# A minibinder against the toxin RelE

Our target is RelE from Lactobacillaceae, the toxin of a toxin-antitoxin addiction module. The site we are looking at is a stretch of beta sheet bordered by helices and loops, where hydrophobic side chains lie beside lysines and arginines.

Here is the target: MYKVEISKGYEFDYMMIESNLRVNNYSDDRINKLLNKIDYQIDLLAETPGMGIRLEKHTQIPNDFRFLVCEDYLQFYKVYEKEKTVRVLRLINGRTDYLSNLGLI

And here is our starting binder, a helical protein of 85 residues: PREISEELRREIEELKRYIEELLEIKVEGEEAEFYRRMLRKMLAMLDELLEGPPPDESEEEIEDLVELMEIFAEQIEKAFRKMAQ

A model of the two together, with the target as the first chain:
Amino acid sequence: MYKVEISKGYEFDYMMIESNLRVNNYSDDRINKLLNKIDYQIDLLAETPGMGIRLEKHTQIPNDFRFLVCEDYLQFYKVYEKEKTVRVLRLINGRTDYLSNLGLI
Amino acid sequence: PREISEELRREIEELKRYIEELLEIKVEGEEAEFYRRMLRKMLAMLDELLEGPPPDESEEEIEDLVELMEIFAEQIEKAFRKMAQ
Repeated sequence: MYKVEISKGYEFDYMMIESNLRVNNYSDDRINKLLNKIDYQIDLLAETPGMGIRLEKHTQIPNDFRFLVCEDYLQFYKVYEKEKTVRVLRLINGRTDYLSNLGLI
Repeated sequence: PREISEELRREIEELKRYIEELLEIKVEGEEAEFYRRMLRKMLAMLDELLEGPPPDESEEEIEDLVELMEIFAEQIEKAFRKMAQ
């Protein structure tokens, strides 16, 4: 099992997304269901750290980043094989068409 | 030992200047504003690294976060240039 560590960047992203949903009057139930899906997907990385899509495939810039897709959210992470650790780096909310135009997906 | 190195600090400052330049690009529309929100979030993270309390993460882990932001910024620049044509 890999240790899953949450970076400061991801914590910042997560807080901003939750705050924005509350400002836009999403119910607690809808917010919690979304965040639970996001959290569950991260939990899966402990057993299957390689499950995400490689970012290099889409950007043509060599790198070791991977990402998971959860609804309109992308969860970027990196695997540290020697430390048996996954560090989750960013949580990006966005329009799939805009993120595709960036070459992120 | 918790302070970020001068090399990493310089890298963060260079990325911050690059992002600030991208925010000066005059492109209108909902898509451009979405990318600007991404850039502004990145600036906030970089400011926290420069001015906030020393981070708990190792320098290598901070370098990975910075590298990811550089990739995003470069992709956004390409998008802005395409939109401006």

Every structure and every effect on binding here comes from computer prediction, and none is measured. In each trial, a script makes one or more changes to the best design so far, which I call the template.

## The binder's second and third helices

Trial 1 makes four changes: E30K, Y35H, E57K and L68M. In helix 2, E30 pairs with target R95 and Y35 rests on target Y98 and L102. Loop residue E57 meets target K8, and L68, in helix 3, lies against target F65, F76, L89 and R90. With these changes, the binder is predicted to grip far worse. No reliable bound arrangement emerges, so we cannot assign blame.

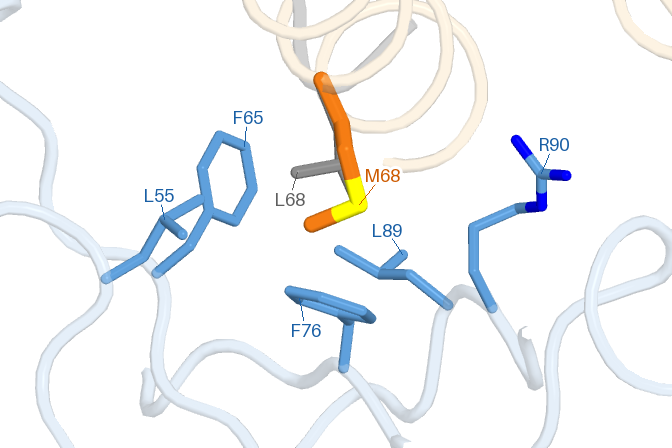
L68M with target L55, F65, F76, L89 and R90, showing the old side chain in gray, the new in orange and target residues in blue. In every panel, a dashed line is a polar contact in that particular model; only those that persist from model to model count as bonds in the text.

Trial 2 is E67K, reversing the charge of a helix 3 residue that leans on target F65. For predicted binding, this is strongly detrimental. The lysine keeps that contact and adds target I61 and the backbone of P62, but helix 2 loses contacts with target G9, L99 and L102. Perhaps the local gain comes at the neighboring helix's expense.

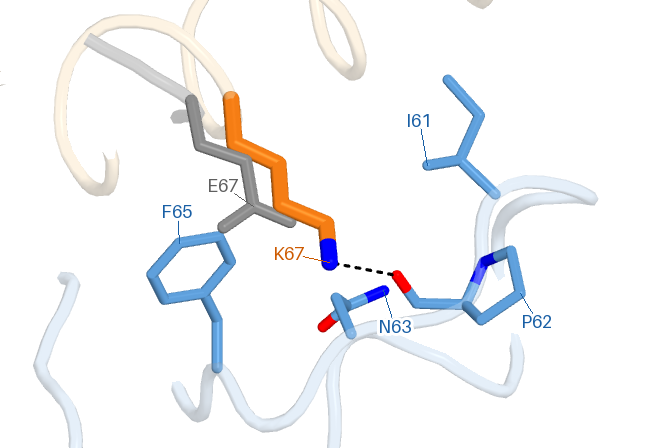
E67K beside target I61, P62, N63 and F65.

In trial 3, the binder is changed by E60S, at a helix 3 glutamate with no lasting target contact. What follows for predicted binding is enhancement. The serine hydrogen-bonds to target R87, with a backbone bond as well, and binder E61 and D64 gain contacts, although E57 and M45 lose some. A small polar residue probably lets this end of the helix settle against the sheet. E60S joins the template.

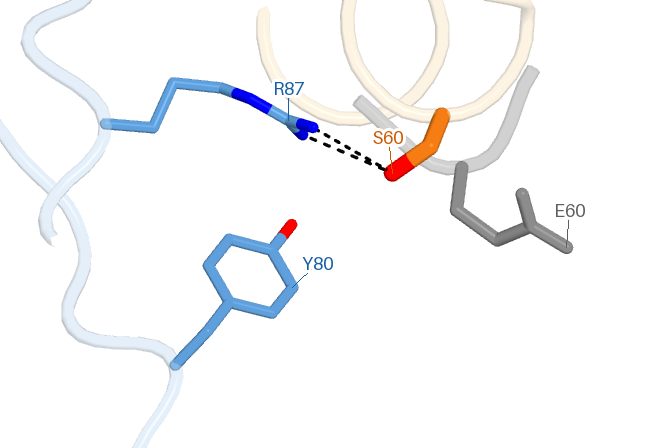
E60S with target Y80 and R87.

Trial 4 shortens the next residue with E61D. The glutamate touches target S7 and R87 and bonds to the backbone of K8, despite the like charge of target E5 nearby. The variant's affinity is estimated to be far lower than the template's. Aspartate forms a salt bridge with target R87 but gives up the other contacts, and distant binder E30 and E31 lose partners too. The shorter acid may pull the binder out of position.

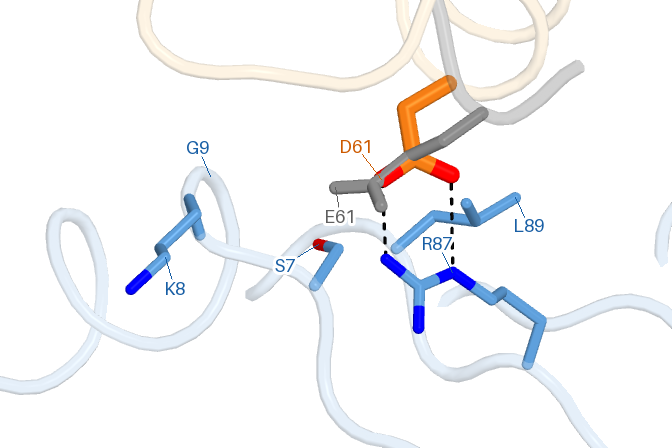
E61D among target S7, K8, G9, R87 and L89.

Trial 5 is I71A, trimming a helix 3 residue nestled among target L55, T59, I61, N63 and F65. Assuming the binder acquires it, we expect a less stable complex. Alanine holds none of those partners, and the binder docks differently, suggesting that this patch needs more hydrophobic bulk than a methyl group.

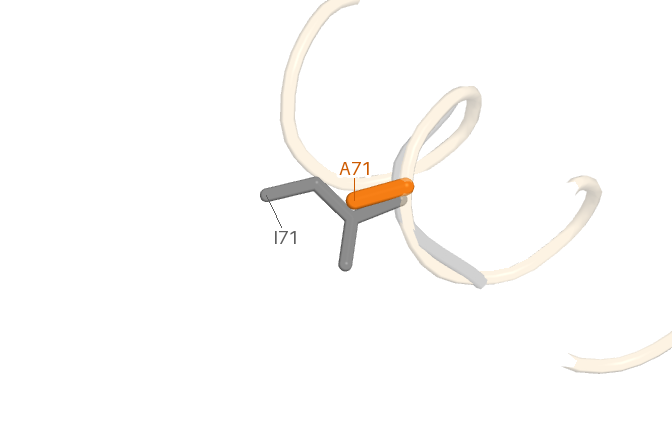
I71A, with the old binder laid onto the new pose and no target residue near enough to draw.

Trial 6 combines E61V, I71Y, F72L and Q75M. We have just met E61 and I71. Further along helix 3, F72 contacts target F76, I92 and L104, while Q75 meets target T59 and L102. With this set, the modelled grip is about the same, and the template stays. Valine keeps target R87, tyrosine keeps F65, leucine keeps F76, and methionine lies against L102 and L104. These substantial side chains may preserve enough packing, though gains could be masking losses.

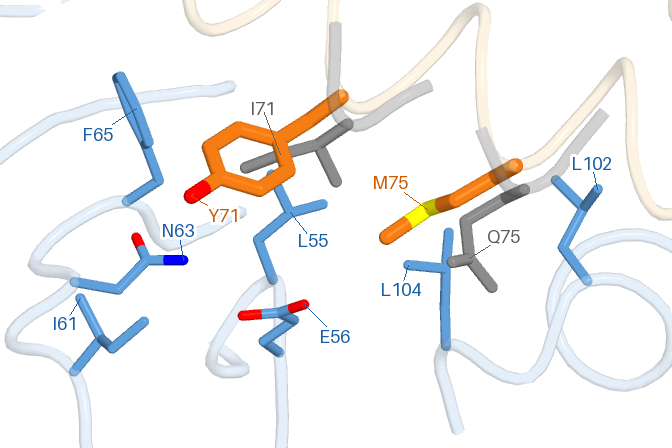
I71Y and Q75M with target L55, E56, I61, N63, F65, L102 and L104.

Trial 7 revisits two of those positions with E61A and I71F, adding D64N and I76M. In helix 3, D64 forms salt bridges with target K78 and R87 and a hydrogen bond with Y80, while I76 touches target L102. As far as computed binding goes, the combination is highly detrimental. The binder cannot be placed with confidence. Neutralizing D64 is a plausible cause, but it is not tested alone.

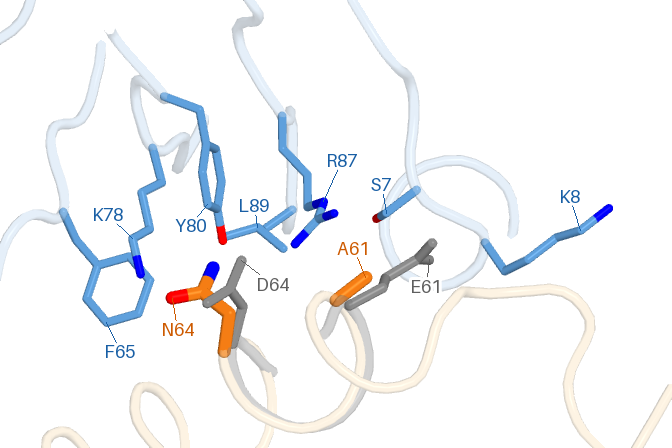
D64N and E61A laid onto the earlier design's pose, near target S7, K8, K78, Y80 and R87.

## Around target Y98 and across the sheet

Trial 8 changes helix 2 by E31T, where the glutamate lies on target Y98 and hydrogen-bonds to N101. The predicted consequence is impaired binding. Threonine still touches the ring but loses the hydrogen bond, probably because it is too short to reach.

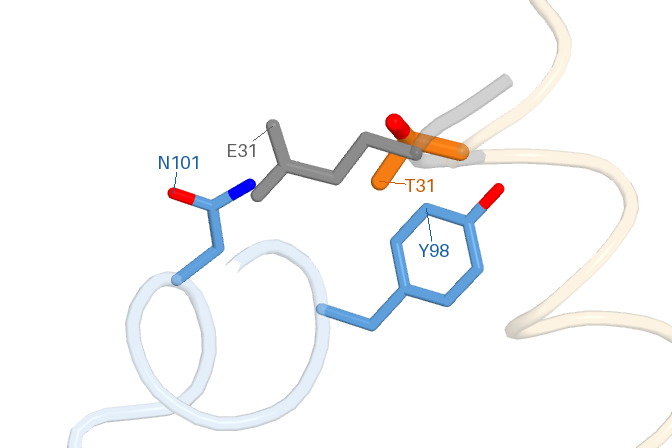
E31T beside target Y98 and N101.

Trial 9 brings E30V, M45S, E67Y and L68Q. In helix 2, E30 meets target R95 and Y98, and M45 meets target R90. E67 and L68 share target F65, with L68 also reaching F76 and R90. Estimated affinity is lower than the template's. The binder sits differently, with Q68 on target F12, V30 and S45 grazing target R22 and K8, and Y67 unengaged. Making two hydrophobic residues polar may undermine the original fit.

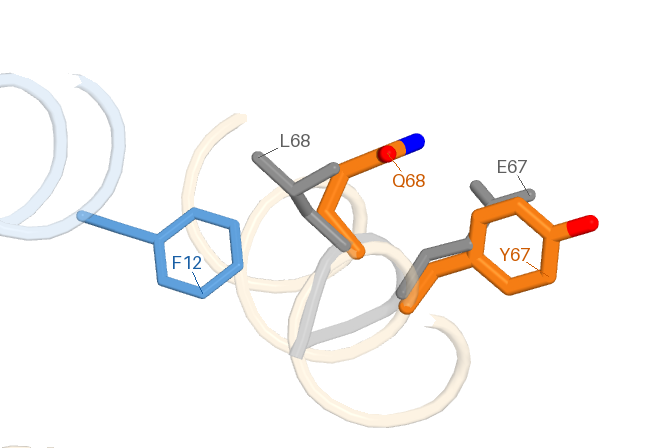
L68Q and E67Y with target F12, the old binder laid onto the new pose.

Trial 10 is E30K, Y35W, L65F and E67A. Binder E30 and Y35 share target Y98, while in helix 3 L65 covers target L89 and R90 and E67 touches target F65. Given these changes, the complex is predicted to be much less stable. Tryptophan and alanine keep their packing partners, but K30 loses the bridge to target R95 and the new phenylalanine retains only target R90. Both charge reversal and added bulk could contribute.

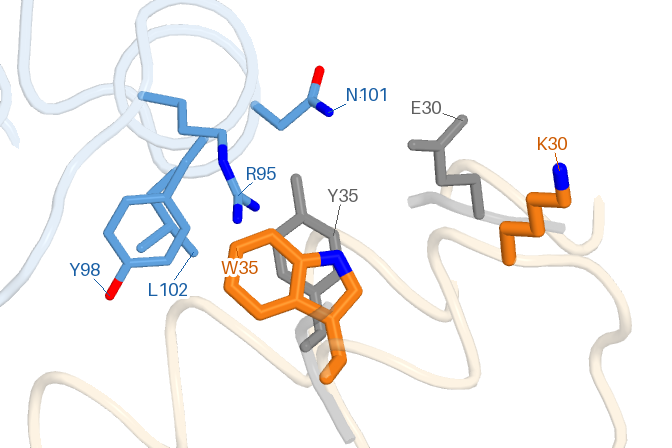
Y35W and E30K with target R95, Y98, N101 and L102.

Trial 11 makes E31K, D56L, E57W and S60F. E31 and S60 hydrogen-bond to target N101 and R87 respectively; in the loop, E57 touches target K8 and D56 skims it. With these four, the binder is expected to grip far worse. Both new loop residues contact target K8, K31 rests against target N101, and F60 against target Y80. The hydrogen bonds from positions 31 and 60 are gone, and the new packing apparently cannot compensate.

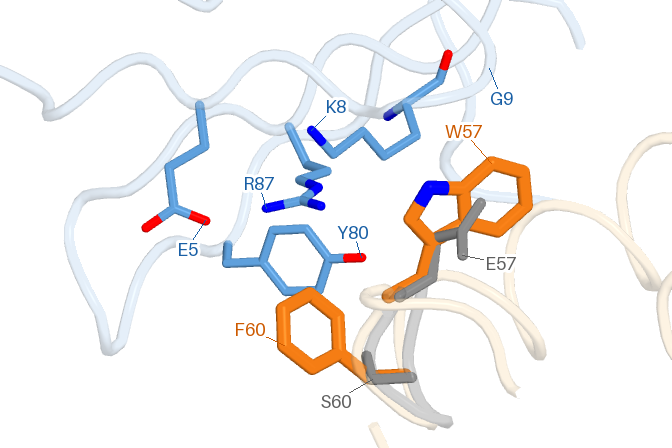
E57W and S60F with target E5, K8, G9, Y80 and R87.

Trial 12 combines F34L, Y35F, E61H and E74G. In helix 2, F34 covers target G94, Y98 and L99, and Y35 bonds to the backbone of Y98. In helix 3, E61 lies by target R87 and E74 touches target I61. For predicted binding, the set is detrimental. H61 bonds to target R87, but L34 only brushes target T96, F35 keeps just its packing against target Y98, and G74 loses contact. A looser helix 2 may be part of the explanation.

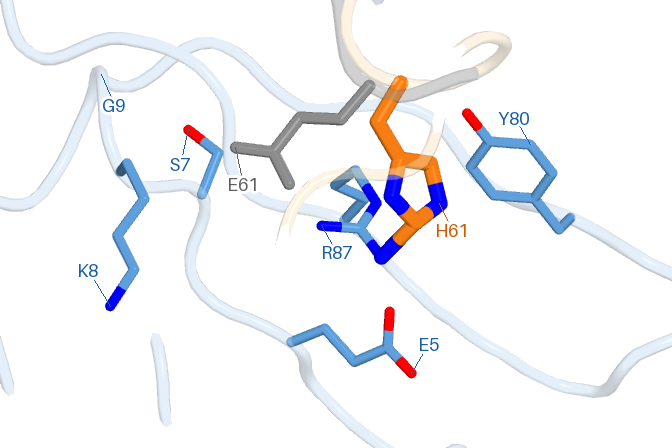
E61H among target E5, S7, K8, G9, Y80 and R87.

Trial 13 changes the binder by L68V alone, at the leucine against target F65, F76 and R90. What follows in the prediction is severe impairment. Valine reaches only target F65. Both side chains are hydrophobic, so length and shape seem to matter here.

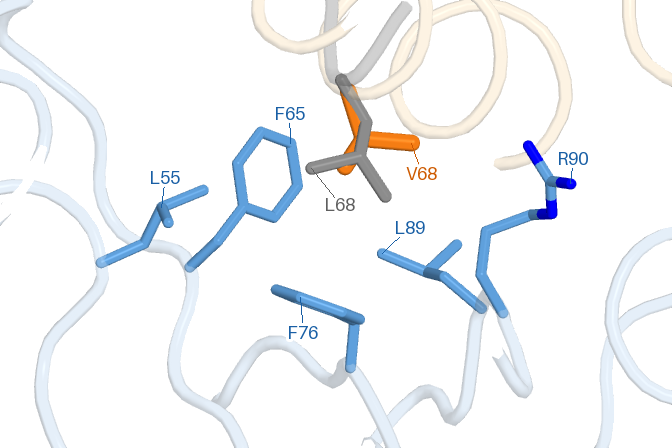
L68V facing target L55, F65, F76, L89 and R90.

## The target's C-terminal region and neighboring strands

Trial 14 makes Y18T, F34H, K41N and K82R, spread over all three helices. Only F34 has persistent target partners, namely G94, Y98 and L99. This variant's affinity is estimated to be higher than the template's. H34 keeps target Y98, R82 bonds to the backbone of target N101, and T18 and N41 remain unengaged. Binder E31, M45 and L65 also gain contacts. Arginine's reach may help, but no single change can take the credit. All four enter the template.

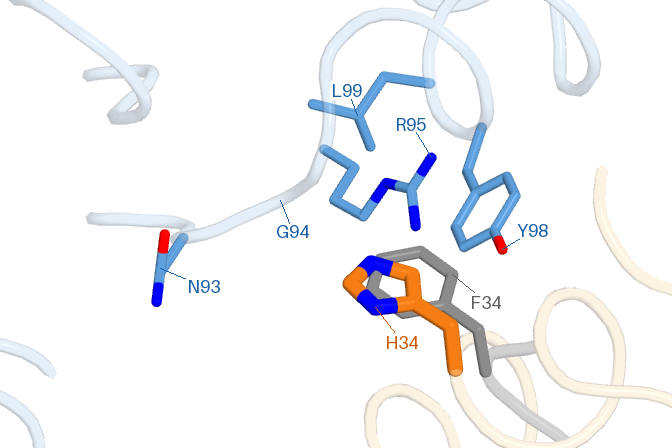
F34H with target N93, G94, R95, Y98 and L99.

Trial 15 is Y35K, D56N, L65V and Q75K. Y35 lies on target Y98 and L102, D56 grazes target K8, L65 spans target G9, L89 and R90, and Q75 meets target L102 and L104. If the binder acquires these, we expect a less stable complex. The binder shifts: K35 bonds to target N101, K75 touches target T59, I61 and L102, N56 loses contact, and V65 hardly reaches target L89. Poorer packing at positions 35 and 65 is a possible cause.

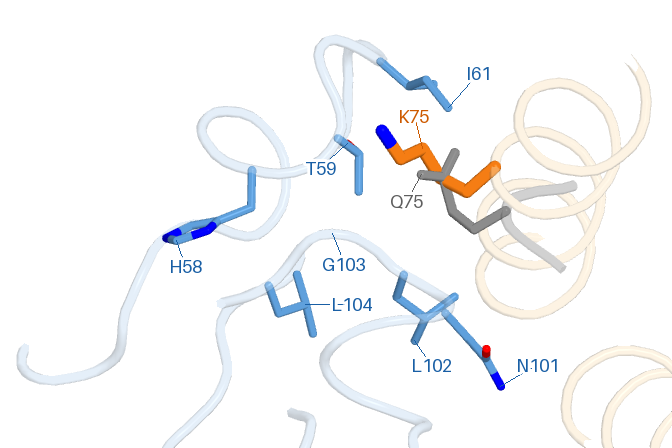
Q75K near target H58, T59, I61, N101, L102 and L104.

Trial 16 is L65I, swapping that same leucine over target G9, L89 and R90 for its isomer. With it, the binder is predicted to grip worse. Isoleucine only skims target L89, and binder M38 loses target L99. As with valine, branching close to the backbone seems a poor fit.

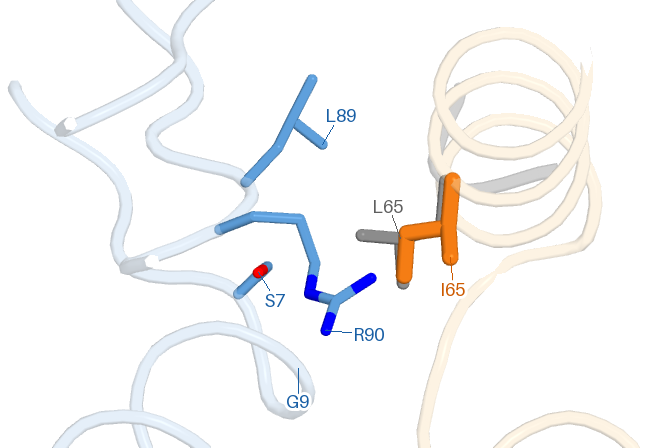
L65I with target S7, G9, L89 and R90.

Trial 17 combines E30Y, Y35Q, M42F and A79Y. Y35 rests on target Y98 and L102, whereas E30 and M42 in helix 2 and A79 in helix 3 just brush target Y98, R90 and L102 respectively. As far as modelled binding goes, this is detrimental. F42 still grazes target R90, and the other three hold no partner. Losing the ring at position 35 is my main suspect, since the other positions had little contact to lose.

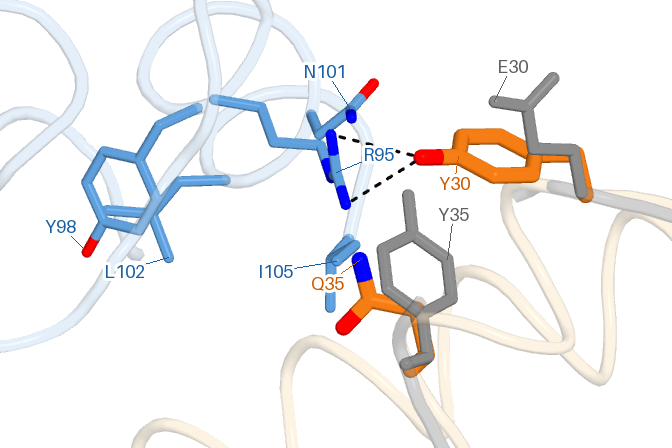
Y35Q and E30Y with target R95, Y98, N101, L102 and I105.

Trial 18 changes the binder by E31R, E48Q, D64N and F72Y. E31 engages target Y98 and N101, D64 bridges target K78 and R87, and F72 sits against target F76, I92 and L104. E48, in helix 2, has no regular partner. The predicted result is a large impairment. The binder docks differently, with R31 on target V23, Y72 on target F12 and M16, Q48 skimming target K8, and N64 unengaged. Removing acids that suit this basic site, while adding a hydroxyl to a hydrophobic contact, may disfavor the original placement.

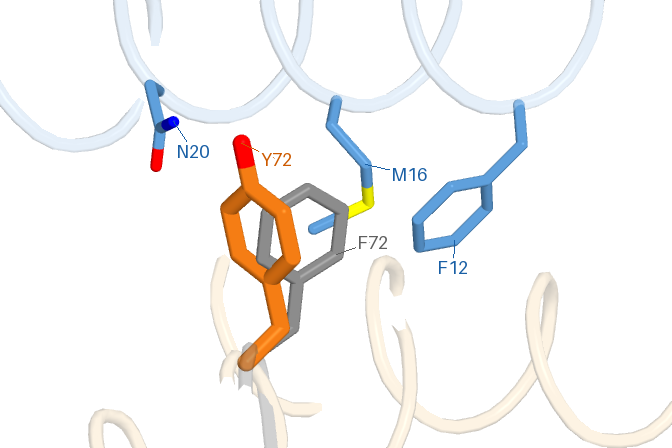
F72Y with target F12, M16 and N20, the old binder laid onto the new pose.

## The interface as a whole

The best design is the one from trial 14, carrying Y18T, F34H, K41N, E60S and K82R, and it is predicted to bind far better than our starting binder.

Here is its sequence: PREISEELRREIEELKRTIEELLEIKVEGEEAEHYRRMLRNMLAMLDELLEGPPPDESESEIEDLVELMEIFAEQIEKAFRRMAQ

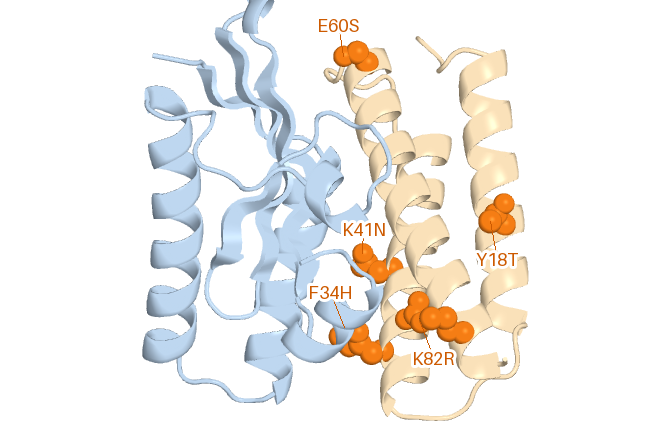
The whole final complex, with the target pale blue, the binder pale orange and side chains that differ from the start as orange spheres.

So what does RelE want? The predictions favor a hydrophobic face on binder helix 3, with leucines at 65 and 68 over the sheet and sizable side chains at 71 and 72. Those last two, along with 61 and 75, tolerate at least one combined replacement.

Beside that face, they favor a small hydrogen-bonding residue at binder position 60 for target R87, and aspartate at 64 for target K78, Y80 and R87. On helix 2, they favor glutamate at 31 reaching target N101, with rings at 34 and 35 against target Y98. Arginine at binder position 82 offers a further backbone bond. The evidence for 34, 35, 64, 72 and 82 comes only from grouped changes, so hold it more loosely.

The predictions argue against threonine at binder position 31, aspartate at 61, lysine at 67, alanine at 71, and beta-branched residues at 65 or 68. On this surface, keeping a side chain's chemistry is often not enough, because its reach and shape appear to count as well.